Editing a minibinder against a cytosolic fatty-acid binding protein

The target is a cytosolic fatty-acid binding protein domain-containing protein.

Target sequence: MEPFLGSWQLETSENFDNVLKELGVGFLTRQVYRISKPTFTVSRLEGCKYKMRSESTFKTTEFEFKLGEEFEEETPDGRTVKSTITIKGGTLKQVQVGEKTTYIDRVVEGNQLKTVSHLHPNFHHPPAFSCLQTPFFISVQVVQVGDVVSTRIYVKI

Starting binder: SRREVMMDVFLRVLRIGRYVNAGDARSAAESFELLRAFFKENRVTEPKAVDLFRRVEAVVRAQ

Backbone model:
């Protein structure tokens, strides 16, 4: 868990609208989420527990968990799901079981300038600040629902 | 503050979205007019908010 602890700011989000659409999220709700750039925070609690908190301009969600133990959460998009979080080979893996199953993988990378350039597929039009000024650590989040996959990049703050 | 204005814009759009999803075109249209009044009264000019307003308008008109 140690590499994942701290606060992370969403920098880029590829294809997340299609993930939300696959999950049944309505168009206007997707537009609000599309322009939101949440901060998420991972904290260590007592008793081998952890907390994840997601904060945006309009919504804050949080949950506590132990690795390997199922818990219930309300997703930022308003679904109630049963989740299990594990670590395997340096990857933080979350499975959300509801009407549809969502797989979420998180990996932390320390080579920030090189990793950001590699993970930014449209280098032709990068915002100068997001490509050249990215801090030392990123978190790569891969979200999958069925055949739909989204890649989201967070930067440690 | 402008952060509070943006929060209110987002909450109003989410409410309109719920009416649209429920097929309640009348409530969606009424809530959109409240959003329009809010934009005028608070001089909302933020590019993200203006873009969002136009998208909401298009959806409500298609109802």
């Amino acid at each position: 868990m140690e590499p994942f602890l701290g606060s992370w700011q969403l920098e880029t989000s590829e294809n997340f609208d299609n993930v939300l659409k696959e999950l049944g999220v309505g168009f206007l709700t997707r537009q609000v989420y599309r322009i939101s750039k949440p901060t998420f925070t991972v904290s260590r609690l007592e008793g081998c527990k952890y907390k994840m908190r997601s904060e945006s301009t309009f919504k804050t969600t949080e949950f506590e968990f132990k690795l390997g133990e199922e818990f219930e959460e309300e997703t930022p998009d308003g679904r109630t799901v049963k989740s299990t979080i594990t670590i395997k080979g340096g990857t933080l893996k979350q499975v959300q079981v509801g009407e549809k199953t969502t797989y979420i993988d998180r990996v932390v990378e320390g080579n920030q300038l090189k990793t950001v350039s590699h993970l930014h597929p449209n280098f032709h039009h990068p915002p100068a600040f997001s490509c050249l000024q990215t801090p030392f650590f990123i978190s790569v989040q891969v979200v999958q629902v069925g055949d739909v996959v989204s890649t989201r990049i967070y930067v440690k703050i | 503050s402008r952060r509070e204005v943006m929060m209110d814009v987002f909450l109003r759009v989410l409410r309109i979205g719920r009416y649209v999803n429920a097929g309640d075109a009348r409530s969606a249209a009424e809530s959109f007019e409240l959003l329009r009044a809010f934009f005028k009264e608070n001089r909302v000019t933020e590019p993200k908010a203006v873009d969002l307003f136009r998208r909401v308008e298009a959806v409500v008109r298609a109802q």

All structures and effects on binding here are computed, not measured, and rest on a prediction model's assessment of the interface.

1. L14K+I16A is expected to be a much weaker binder than the starting design, which remains the template (the best design so far). In the binder's first helix, L14 rests against target T29, V32 and F58, and I16 against target L28. The mutant cannot be placed reliably. A charge on that greasy patch and reduced cover for L28 could both contribute.

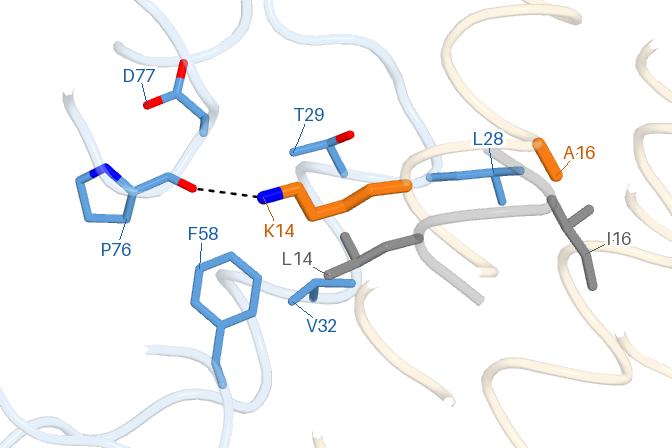
L14K+I16A near target L28, T29, V32 and F58, with old side chains gray, new ones orange and target residues blue. Each close-up shows one of several predicted models, with close polar atoms joined by dashes; the text follows the consensus of the predictions, so the two can differ.

2. F10I+V56T is far inferior by the score. Binder F10 spans target V32, I35, T57 and F58, whereas isoleucine keeps only V32 and F58, and binder M7 also loses target T57. In the third helix, T56 meets target L28 as valine did. The shorter reach at position 10 is the likelier problem.

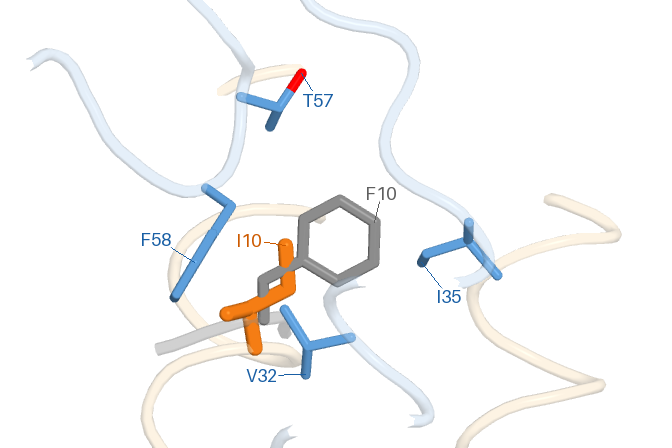
F10I with target V32, I35, T57 and F58.

3. With M7V+K48Y, a much weaker binder is expected. The template sets M7 against target T57 and, from the third helix, K48 against target I35. Both flexible chains give way to stiffer groups, and the model finds no convincing arrangement, leaving their separate effects unknown.

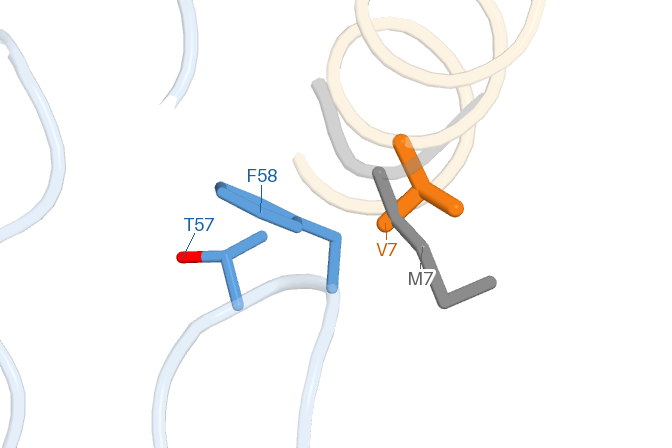
M7V beside target T57 and F58.

4. F10A+R55K scores as inferior. Alanine only grazes target V32, giving up the ring's broad coverage, and binder I16 loses target L28. In the third helix, K55 keeps arginine's hydrogen bond to target Q31, adds contact with F27 and still sits near the like-charged R34. That points to the lost nonpolar surface at position 10.

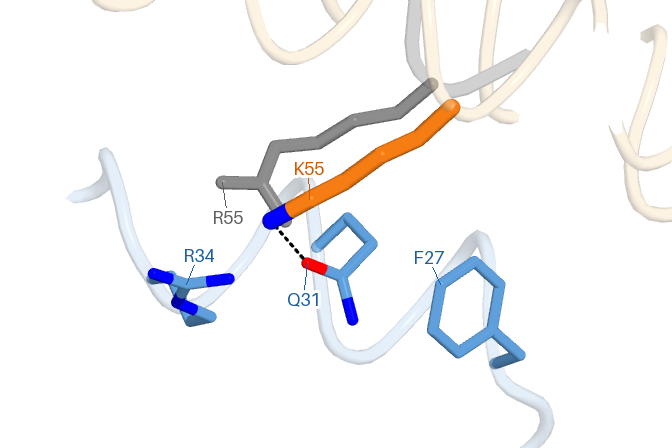
R55K with target F27, Q31 and R34.

5. R3I+M7R+V20L is expected to be a stronger binder and becomes the template. All three lie in the first helix. R7 reaches target F58 as well as T57, perhaps by laying its long hydrocarbon stem along them. I3 and L20 only brush target T57 and L28 respectively, and binder V59 loses L28. No edit can be credited individually.

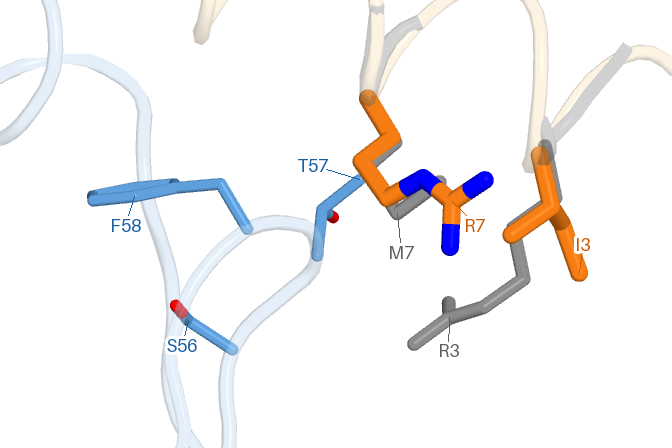
M7R and R3I near target S56, T57 and F58.

6. I3H+G17F+R55Q comes out far inferior by the score, and its position on the target is uncertain. Binder I3 and G17 previously just skimmed target T57 and L28, while R55 hydrogen-bonded to target Q31. A ring replacing glycine may crowd L28, and glutamine may be too short to stand in for arginine.

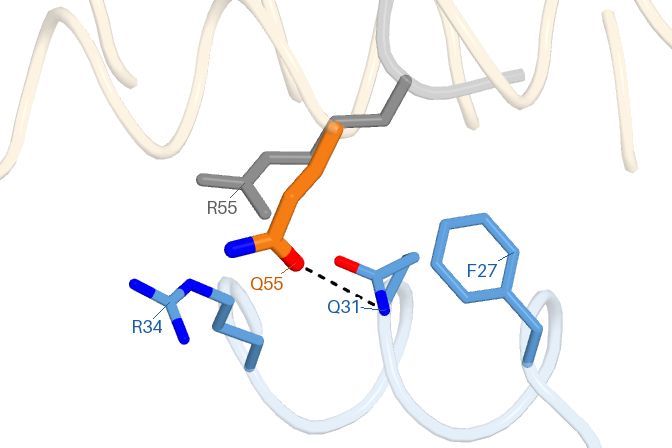
R55Q with target F27, Q31 and R34.

7. R7M+I16K is expected to be a far weaker binder, with no dependable placement. Binder R7 had contacted target T57 and F58, but methionine already served there in the starting design. Suspicion therefore falls more on K16, which replaces a nonpolar partner of target L28 with a charge.

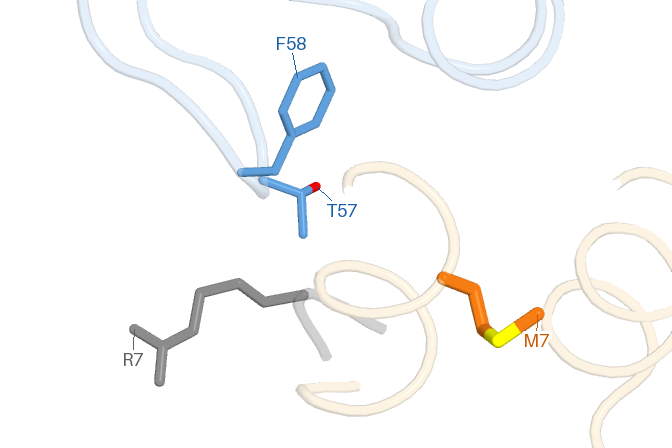
R7M, overlaid on the earlier design's pose, beside target T57 and F58.

8. By the score, L11I+K48Y is far inferior. Binder position 11 loses its light touch on target F58, Y48 keeps lysine's contact with target I35, and binder R7 gains a hydrogen bond to the backbone of target T57. These modest shifts do not explain so large a drop.

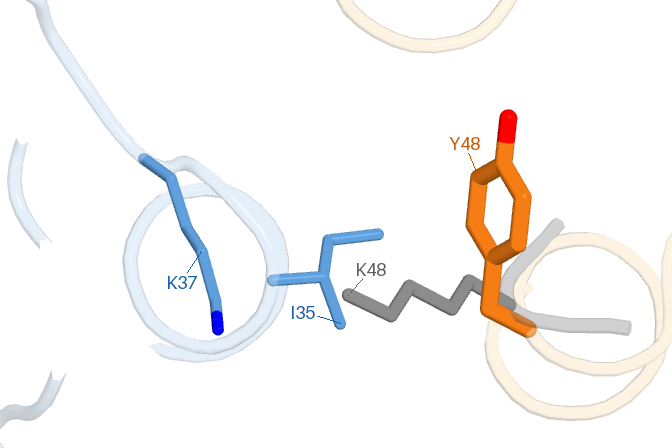
K48Y near target I35 and K37.

9. E46N+V56T is superior by the score and is carried forward. Binder position 46, in a loop, has no lasting target contact before or after. T56 stays against target L28, and binder L52 picks up target V32. The cause of the gain is unclear, but threonine's acceptability here supports blaming F10I in mutant 2.

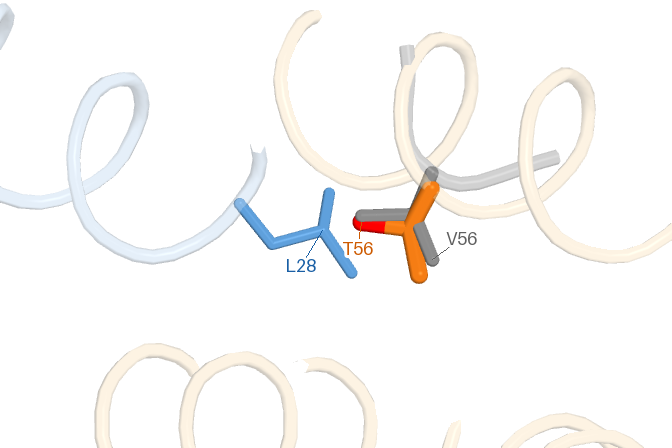
V56T next to target L28.

10. For L14Y+R55Q, the expectation is a much weaker binder, and the model cannot settle on a complex. Tyrosine may be too bulky for leucine's place among target T29, V32 and F58. Glutamine again replaces the arginine lying along target Q31, so removing a positive charge near target R34 is no sure benefit.

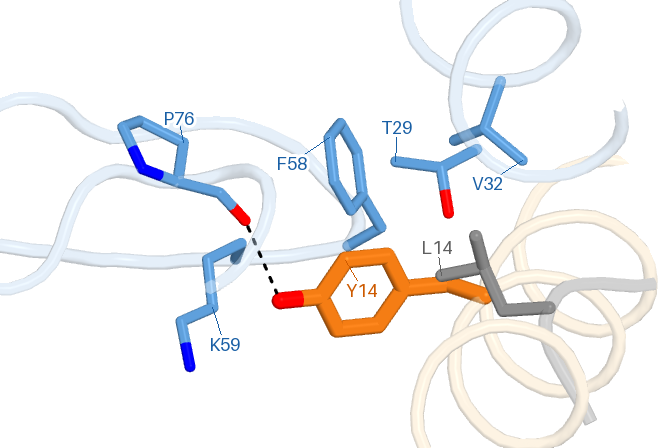
L14Y among target T29, V32, F58, K59 and P76.

11. I3V+R7Y+F10M is inferior by the score. V3 loses the faint contact with target T57, Y7 meets target T57 and F58, and M10 retains all of phenylalanine's partners. With so little lost, the contacts offer no clear explanation.

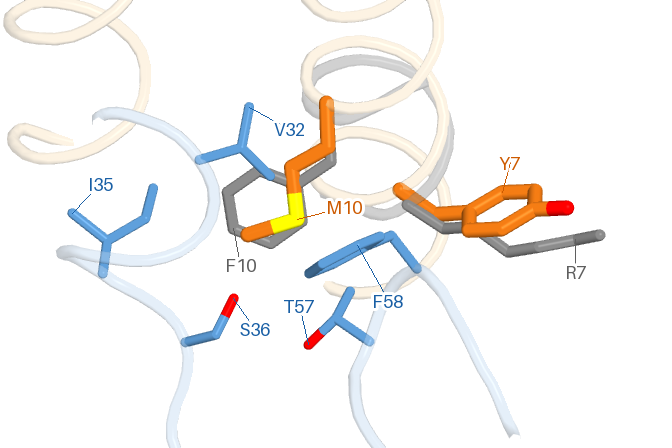
F10M and R7Y with target V32, I35, T57 and F58.

12. F10M+N21D is expected to be a stronger binder, and it takes over as the template. Methionine, long and flexible, still spans target V32, I35, T57 and F58. Binder L11 now rests against F58, and D21 in the first helix lightly touches target G26. Either edit could supply the gain, but the result suggests that mutant 11 suffered from I3V or R7Y.

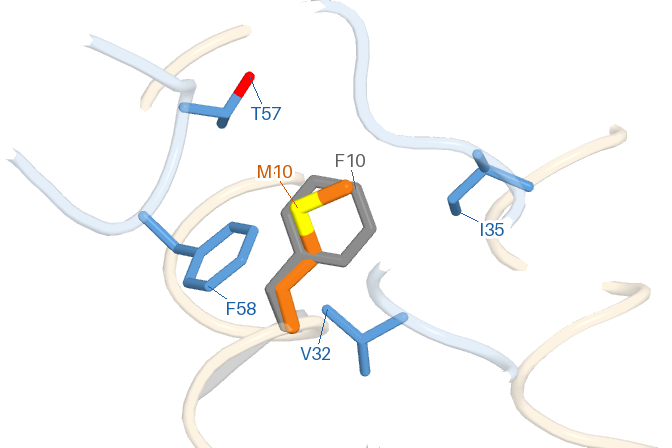
F10M against target V32, I35, T57 and F58.

13. I16L+V59S scores about level with the template, which is retained. L16 has only glancing contact with target L28, and S59 in the third helix loosens valine's hold on target F27 and L28. Tight packing at this edge may be dispensable.

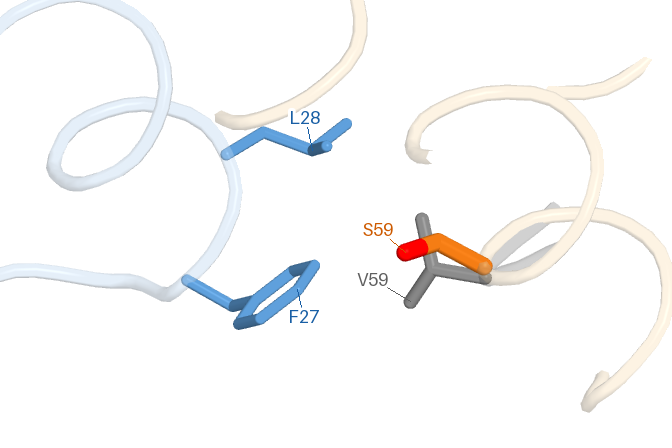
V59S beside target F27 and L28.

14. A much weaker binder is expected from M10F+R55Y+T56W, which has no trustworthy docked arrangement. Phenylalanine served at position 10 in earlier templates, making the other rings more suspect. Tyrosine replaces the arginine that hydrogen-bonds to target Q31, and tryptophan may not fit where threonine meets target L28.

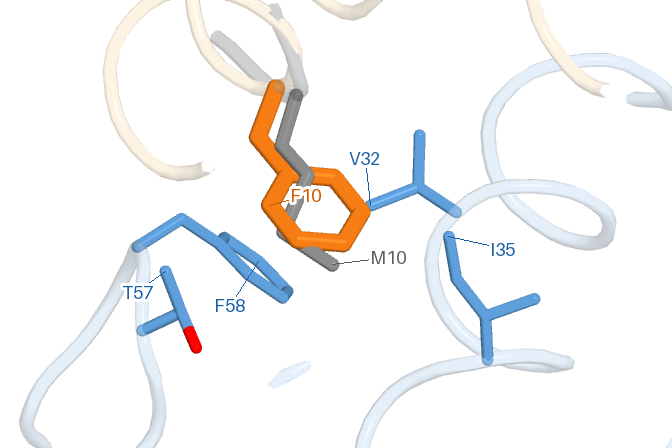
M10F, overlaid on the earlier design's pose, with target V32, I35, T57 and F58.

15. L11R+L14Y is inferior by the score. R11 keeps target F58 and hydrogen-bonds to the backbone of T57. Y14 keeps target T29 and F58, trades V32 for K59, and hydrogen-bonds to the backbone of P76. Meanwhile binder K48 loses target I35, R55 its hydrogen bond to Q31, and V59 its contact with L28. The larger side chains may shift the binder, gaining polar contacts at the third helix's expense.

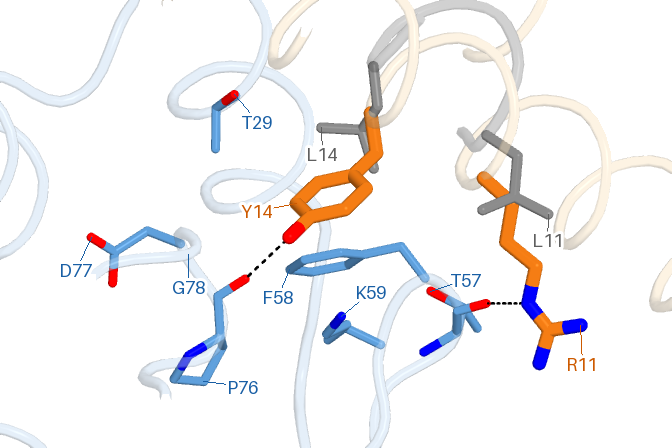
L14Y and L11R near target T29, T57, F58, K59 and P76.

16. M10E+L14F+K48R is expected to be a far weaker binder and cannot be positioned with confidence. Glutamate brings a charge to the site facing target V32, I35 and F58, plausibly the greatest cost. The added bulk at position 14, beside target T29, and at 48, beside I35, may also matter.

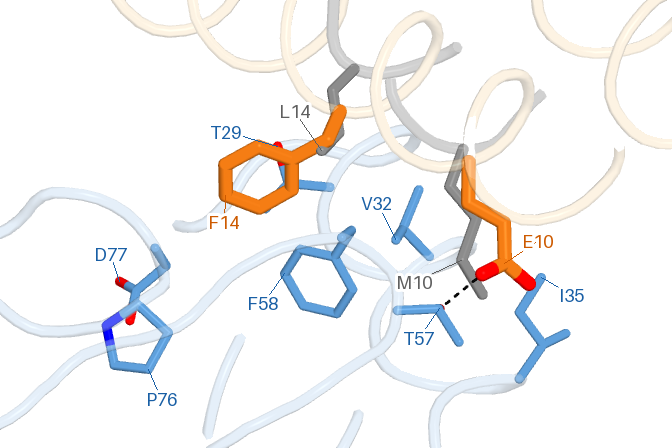
M10E and L14F with target T29, V32, I35, T57 and F58.

The best design is mutant 12, which carries R3I+M7R+F10M+V20L+N21D+E46N+V56T. It is far superior to the starting design by the score, and its interface is predicted with confidence.

Final binder: SRIEVMRDVMLRVLRIGRYLDAGDARSAAESFELLRAFFKENRVTNPKAVDLFRRTEAVVRAQ

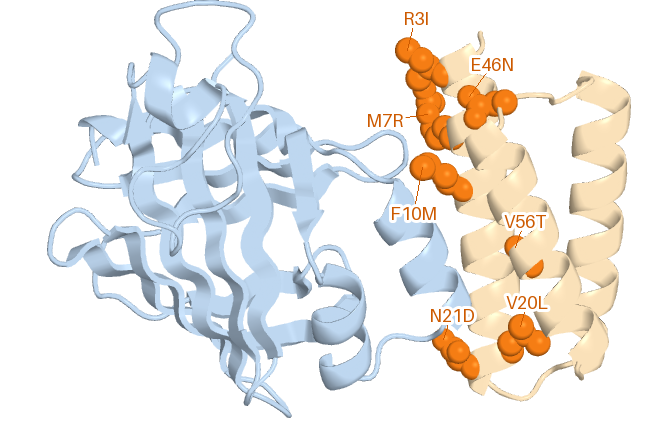
The final complex, with the target pale blue, the binder pale orange and side chains that differ from the start as orange spheres.

The predictions favor nonpolar coverage of target L28, V32, I35 and F58, though every edit was tested alongside others. Binder position 10 is central and suits methionine or phenylalanine, which reach from V32 and I35 across to T57 and F58. Leucine is preferred at 14 and, less certainly, at 11. Position 7 suits a long, flexible chain, with arginine in the best design. Around target L28, the favored residues are isoleucine or leucine at 16 and a compact valine or threonine at 56, while 59 appears more forgiving.

In the third helix, the predictions favor keeping K48 against target I35 and R55 hydrogen-bonded to target Q31. The final model also has binder V13 and L52 on the nonpolar patch and a salt bridge from binder D51 to target R34, none of them tested by editing. The changes to avoid are short side chains at 10, charges at 10, 14 or 16, and rings at 14, 17, 48, 55 or 56, all of which appear only in mutants predicted to bind more weakly.